Researcher: The site mixes charged side chains with small nonpolar patches, largely on loops, so a binder must cover greasy surface without stranding charges. The target is Tum1, a probable 3-mercaptopyruvate sulfurtransferase from Schizosaccharomyces pombe.

Target: MFSVGKKISFILPIKGVLQKLKDNAQKTVLLDATWYLPTDTKNGKKEYLESRLPGAQYFDIDEAKDHKNPLPHMLPPADEFASYVGKLGIDRNTNVIIYDRKGFFSSPRVFWTFKVFGHEHVFLFPNAFNAWKTEGLELETGEPRTPKPVVYEGAKLNKDLVASFDDIVKVIESPDAAGVHIVDARAHERFLGNVPESRPGLASGHIPTSINIPFTETTAAGITAPKPEEDLEKVFSSHGLTDKSVPIITSCGSGVTASVLFAALKECGFKDVRVYDESWSGYGKRANEDSSLLATGP

Starting 80-residue minibinder: DKYVRIRISGVDPEILRMFAEEVQRIAEKYGVKVEIYVDGDTIEITLRGLSEDTAEWLIMELRWLAYELGIKVEVEFRKE

Here is the predicted structure of the unmutated complex.
Amino acid sequence: MFSVGKKISFILPIKGVLQKLKDNAQKTVLLDATWYLPTDTKNGKKEYLESRLPGAQYFDIDEAKDHKNPLPHMLPPADEFASYVGKLGIDRNTNVIIYDRKGFFSSPRVFWTFKVFGHEHVFLFPNAFNAWKTEGLELETGEPRTPKPVVYEGAKLNKDLVASFDDIVKVIESPDAAGVHIVDARAHERFLGNVPESRPGLASGHIPTSINIPFTETTAAGITAPKPEEDLEKVFSSHGLTDKSVPIITSCGSGVTASVLFAALKECGFKDVRVYDESWSGYGKRANEDSSLLATGP
Amino acid sequence: DKYVRIRISGVDPEILRMFAEEVQRIAEKYGVKVEIYVDGDTIEITLRGLSEDTAEWLIMELRWLAYELGIKVEVEFRKE
Repeated sequence: MFSVGKKISFILPIKGVLQKLKDNAQKTVLLDATWYLPTDTKNGKKEYLESRLPGAQYFDIDEAKDHKNPLPHMLPPADEFASYVGKLGIDRNTNVIIYDRKGFFSSPRVFWTFKVFGHEHVFLFPNAFNAWKTEGLELETGEPRTPKPVVYEGAKLNKDLVASFDDIVKVIESPDAAGVHIVDARAHERFLGNVPESRPGLASGHIPTSINIPFTETTAAGITAPKPEEDLEKVFSSHGLTDKSVPIITSCGSGVTASVLFAALKECGFKDVRVYDESWSGYGKRANEDSSLLATGP
Repeated sequence: DKYVRIRISGVDPEILRMFAEEVQRIAEKYGVKVEIYVDGDTIEITLRGLSEDTAEWLIMELRWLAYELGIKVEVEFRKE
């Protein structure tokens, strides 16, 4: 009789990060995925160029996107993803460790993107800069290191990790038969429809049948880290998410926070989790034109 | 005891009112006491009567609210 090994977490503390960086058997690349809203005065690429974890490459969410789609941050075509990450020195066998300066905000979006295209050796490093400093380790400054480009083979969109608008409509049209939870990561007042959306032309409210778990319920110390797994389990169970085999679709409105829920759900062992990539940016416009797509209140 | 403090300066008064109104709605939802102090251009909002877990959640929600309204806030959590 074998004992089954412990669950391997994709969320790494600094000790796990340092262990992978020391491992000569498999290449490891650090990615700085720092991203700020267009309304913020900070710029993630500018900060990366000033300082970074040693050897880190920058992953630009606003560059690695579908440039033919007017919606923000939509997944790029698989061949463009492969070309993009190959230029960063990442092939299919590379360990990718992703951090962002806010801690646990935009890095889950990049994590999800890698998973969508079939990259399994991908990990999250929350609270990276504070953890690095606490260990007494130096940042890299000056000109970033230039990676040797490689060919990334086998990128293919995994439909099991992405939900479309049509997938949402199927859930709405047959809620009893669907057996799918739609989970909205937005702030509660946006979910209720009690405040206007920041962009004009978007309805105020939520997808019918959806439940609200603001992504901040899954984070600690601001947005610097996810809550410990046992606390995440309490968050999800308090919202009725106890059966880990039930399909879940996460959605948001800011372009990234649905992926924070994706990572938190996967850490807790939920087996079937998809991100609705359009989120409220696409859905809210349709719901403004068709009230049957819109719910308000609890 | 425990409190969350929000400090805001140099913000359009209408946006600040919207922020303060939403902070009050959040506080009422969780049974948290709200104190507001105005000093010139600066508003200081203190939320009391909360557990450590509630405080962490409130701070995250407040930061998201500030983000959506385009304002920068200083948010702190303290034990007295």

Modeller: Every structure and outcome here is computed, not measured. The starting design has no reliable placement on the target, so its contacts are unknown.

Researcher: The first step changes binder Trp57 to Asn, Met60 to Gly and Arg63 to Leu in helix 2, and Lys72 to Tyr in strand 4. What's the verdict?

Modeller: Neutral. Predicted binding is equally poor and the placement still uncertain. The start remains the running best.

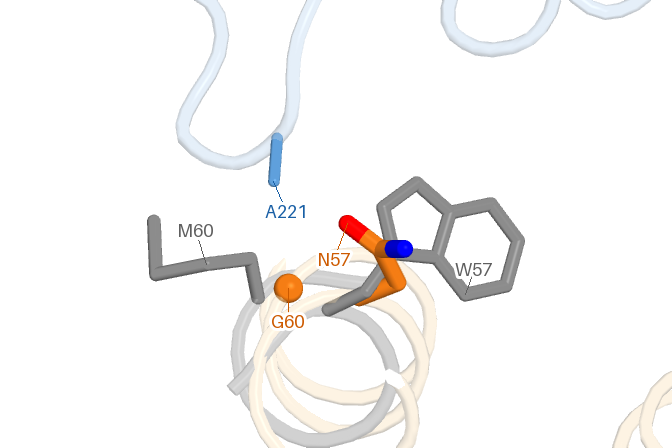
Trp57 to Asn and Met60 to Gly near target Ala221, with the old binder overlaid on the new pose, old side chains gray, new ones orange and target residues blue. Only one of the repeated predictions is pictured each time, with dashes for its possible hydrogen bonds; the discussion ignores those that don't recur across predictions.

Researcher: Does changing Trp57 to Phe, Ile59 to His, Glu61 to His and Trp64 to Leu, all in helix 2, enhance binding?

Modeller: No, modelled binding stays just as poor, with no dependable contacts to interpret. The start stands.

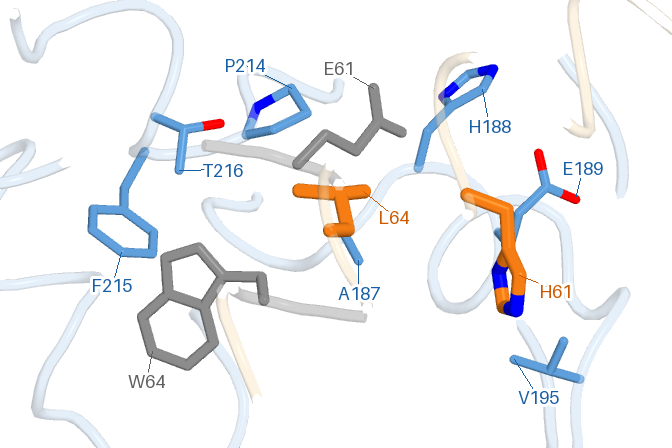
Trp64 to Leu and Glu61 to His, with target Ala187, Glu189, Phe215 and Thr216.

Researcher: With Ile15 to Leu, Met18 to Lys and Gln24 to Ile in helix 1, plus Met60 to Phe, does the binder hold on as well as before?

Modeller: Yes, and it is predicted to hold better, so all four carry forward. The pose remains unsettled, and no single mutation can take the credit.

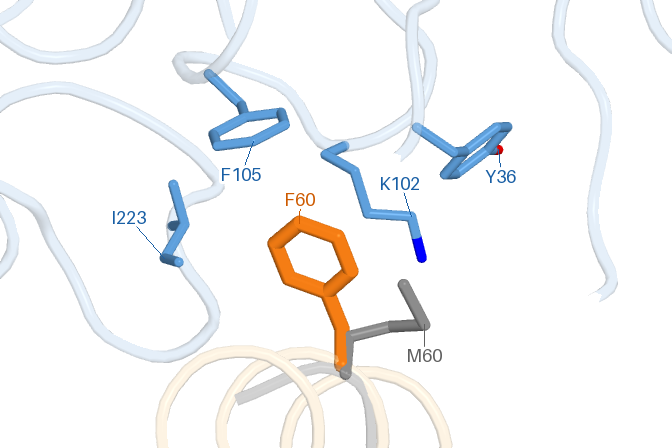
Met60 to Phe in overlay, with target Tyr36, Lys102, Phe105 and Ile223.

Researcher: Does Asp53 to Glu in helix 2, with Gly70 to Asp in a loop, reduce affinity?

Modeller: No, expected affinity is about the same, and the placement is still unresolved. Neither is kept.

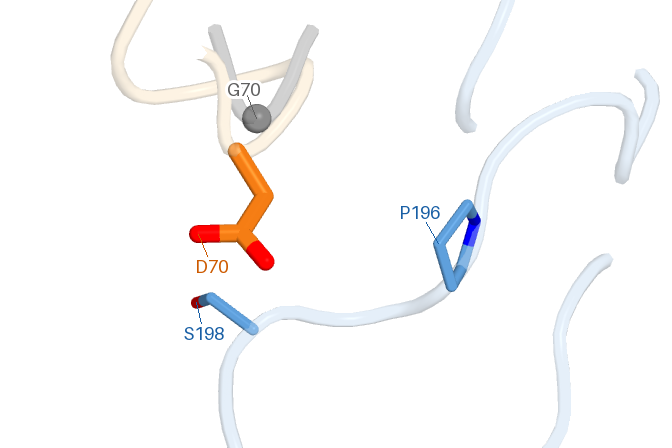
Gly70 to Asp, with target Pro196 and Ser198.

Researcher: Up, down or flat: how does Glu22 to Arg in helix 1 affect binding?

Modeller: Down, by prediction, so Glu22 stays. Reversing the charge may be unfavourable, but there are no trustworthy contacts to explain it.

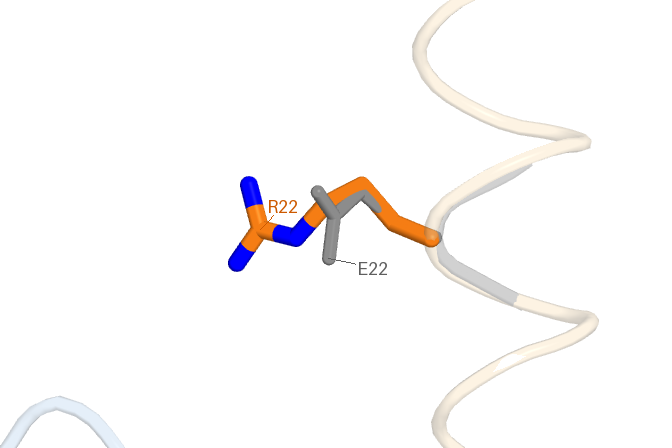
Glu22 to Arg in overlay, with no target residue near enough to draw.

Researcher: Characterise the outcome of Glu22 to Met with Tyr67 to Trp in helix 2.

Modeller: Essentially unchanged binding in the model, again without a settled pose. Both are left behind.

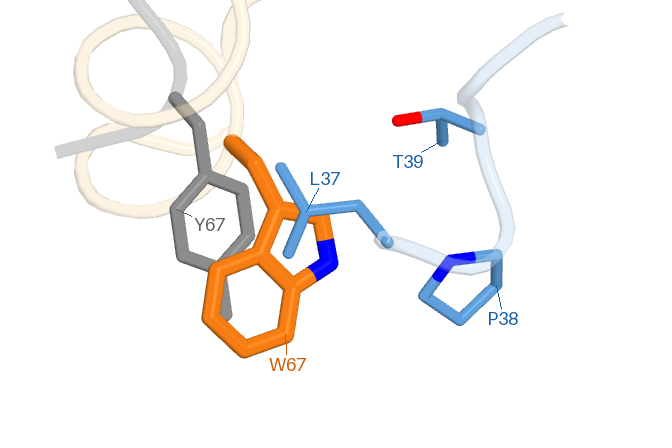
Tyr67 to Trp, with target Leu37, Pro38 and Thr39.

Researcher: What's the verdict on Tyr30 to Arg in helix 1, with Phe60 to Glu?

Modeller: Unfavourable, with weaker predicted binding, so neither stays. Trading two aromatic rings for charges may remove useful nonpolar surface, though the pose is too uncertain to show it.

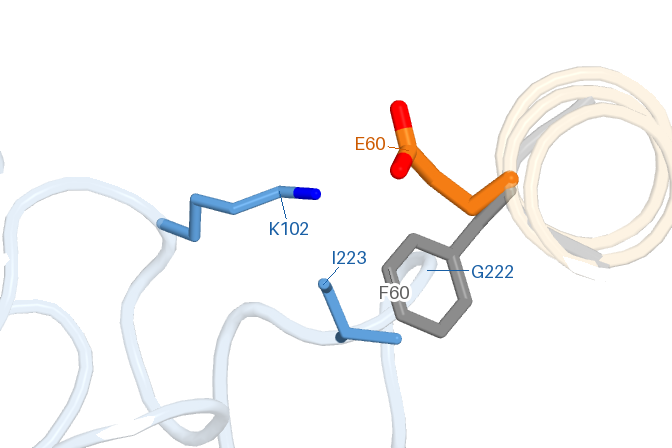
Phe60 to Glu in overlay, with target Lys102, Gly222 and Ile223.

Researcher: Do Thr54 to Leu and Glu61 to Tyr, both in helix 2, enhance binding?

Modeller: Yes, predicted binding improves greatly, making this the running best. The binder now has a well-defined pose, with Tyr61 resting against target Thr216 and Leu54 grazing target Gly222. Losing a charge and adding nonpolar surface plausibly helps the helix lie against these uncharged residues, although the two contributions can't be separated.

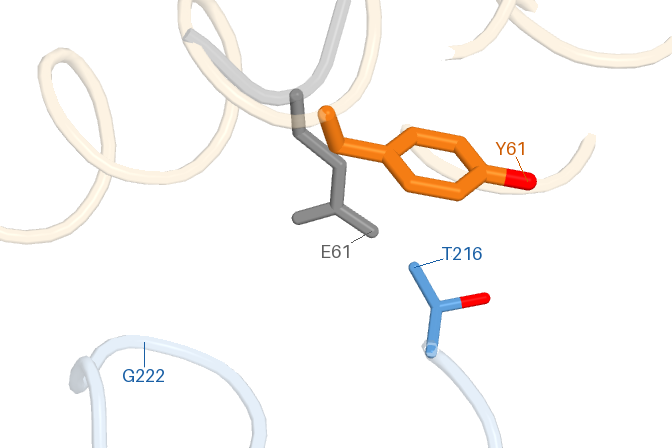
Glu61 to Tyr, with target Thr216 and Gly222.

Researcher: Next come Glu22 to Leu and Leu54 to Thr. Glu22 has no lasting target contact, and Leu54 has only that light touch. Does the binder hold on as well?

Modeller: No, it is expected to hold less well, and both are dropped. Neither new residue engages the target consistently, and binder Trp57 loses its packing against target Gly222. Leu54 may help seat that nearby ring, but position 22 could also contribute.

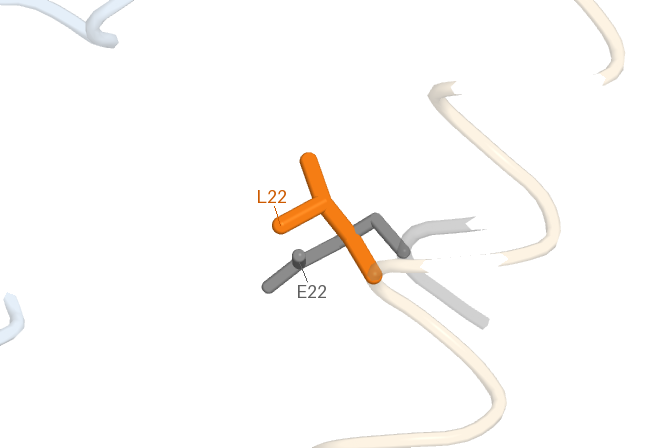
Glu22 to Leu, with no target residue within drawing range.

Researcher: Take Arg63 to Tyr and Glu68 to Tyr in helix 2. Arg63 skims target Leu37, Thr39 and Asp40. Glu68 lies against target Arg186, Ala187 and Arg190, hydrogen-bonding to the Ala187 backbone and forming a salt bridge with Arg190. Does this step reduce affinity?

Modeller: Yes, computed affinity falls sharply and the defined pose is lost, so the pair is discarded. Tyrosine cannot replace a carboxylate's charge pairing with arginine, which is the likely cause, though Tyr63 may share the blame.

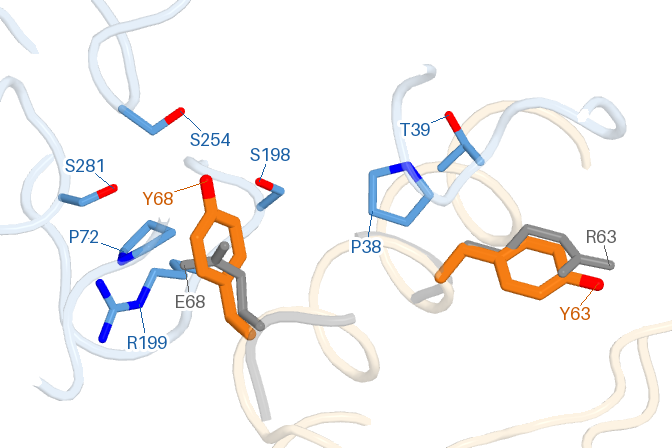
Glu68 to Tyr and Arg63 to Tyr in overlay, with target residues including Pro38, Thr39 and Arg199.

Researcher: Thr46 to Val in strand 3 and Val75 to Ile in strand 4 alter residues without stable target contacts. Up, down or flat?

Modeller: Roughly flat in the prediction, so the running best stands. The new side chains also stay off the target, while binder Leu69 loses contact with target Val195.

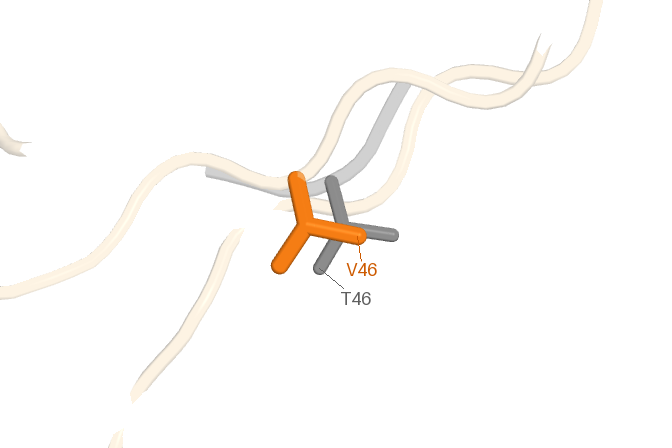
Thr46 to Val, with no target residue close enough to show.

Researcher: Characterise Val75 to Ile paired instead with Val32 to Ile, at a loop position that likewise lacks a regular target partner.

Modeller: Improved predicted binding, and both carry forward. Neither isoleucine makes a persistent target contact, and Leu69 again leaves target Val195, so the contacts don't explain the gain. Comparison with the previous step points to Ile32, alone or with Ile75, perhaps through better packing within the binder.

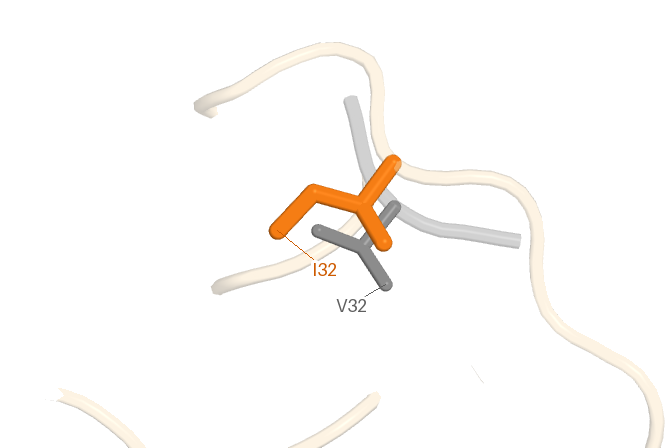
Val32 to Ile, with no target residue near enough to appear.

Researcher: What's the verdict on Lys29 to Glu in helix 1, with Asp53 to Tyr? Lys29 makes no sustained target contact, while Asp53 brushes target Asn130 and Gly222.

Modeller: Unfavourable, with weaker modelled binding, and neither is retained. Tyr53 packs against target Asn130, binder Glu56 gains a salt bridge to target Lys102, and Trp57 gains contact with target Thr224 and a hydrogen bond to the target's Ala221 backbone. However, binder Phe60 loses target Phe215, and binder Trp64 loses target Arg186. That aromatic packing may matter more than the additions.

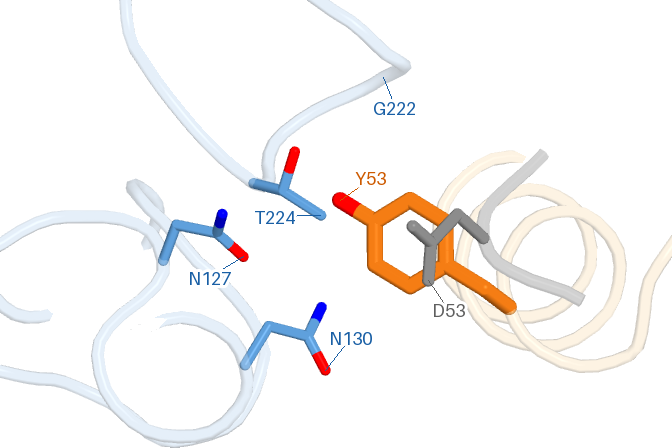
Asp53 to Tyr, with target Asn127, Asn130, Gly222 and Thr224.

Researcher: Does Leu54 to Thr with Phe60 to Tyr enhance binding? Leu54 just reaches target Gly222, and Phe60 nestles among target Lys102, Phe105 and Phe215.

Modeller: No, it reduces predicted binding, so both are set aside. Thr54 has no firm contact. Tyr60 hydrogen-bonds to the backbone of target Trp35 and meets target Tyr36, Phe105 and Ile223, but not Phe215. Binder Glu56, Trp57 and Trp64 gain target Lys102, Thr224 and Phe105 respectively, while Trp64 again loses Arg186. The hydroxyl may draw the ring into a poorer position, but Thr54 also featured in an earlier setback.

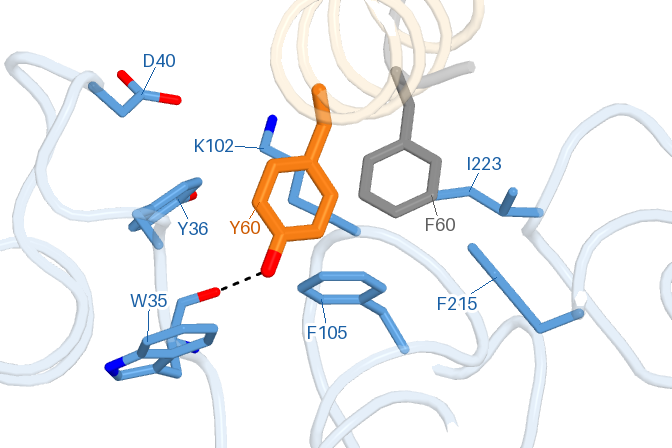
Phe60 to Tyr, with target Trp35, Tyr36, Phe105, Phe215 and Ile223.

Researcher: Which design is best overall?

Modeller: The one combining Ile15 to Leu, Met18 to Lys, Gln24 to Ile, Val32 to Ile, Thr54 to Leu, Met60 to Phe, Glu61 to Tyr and Val75 to Ile. It is predicted to bind far better than the start, with a confidently modelled interface.

Its sequence: DKYVRIRISGVDPELLRKFAEEVIRIAEKYGIKVEIYVDGDTIEITLRGLSEDLAEWLIFYLRWLAYELGIKVEIEFRKE

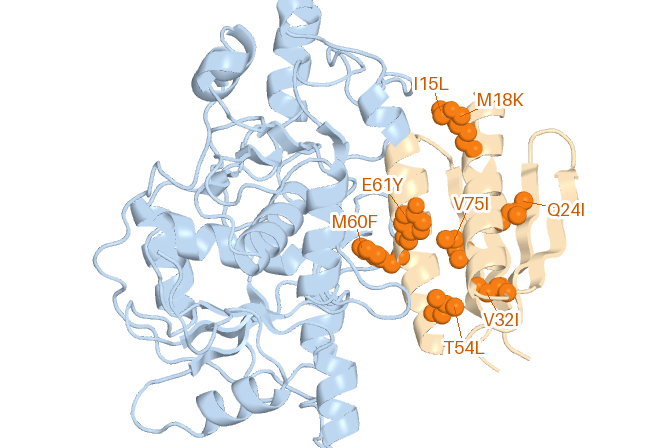
The final complex, with the target pale blue, the binder pale orange and side chains that differ from the start as orange spheres.

Researcher: What does this target want from a binder?

Modeller: The predictions favour an aromatic face on helix 2. Trp57 covers target Ala221 and Gly222, Phe60 meets target Lys102, Phe105 and Phe215, and Tyr61 sits on target Thr216. Trp64 spans target Leu37, Arg186, Ala187, Phe215 and Thr216, while Tyr67 lies along target Leu37 to Thr39.

Around that face they favour complementary charges, with Glu68 facing target Arg190 and Lys18 facing target Glu189. Leu15 and Leu69 add packing by target Glu189, and Tyr30 by target Ala221. Leu54 and the isoleucines at 32 and 75 may give nonpolar support.

They disfavour arginine at binder position 22 and, on evidence from paired mutations, threonine at 54, glutamate or tyrosine at 60, and losing the acid at 68. Extra polar contacts appear to be a poor trade when Phe60 and Trp64 give up their packing on target Phe215 and Arg186.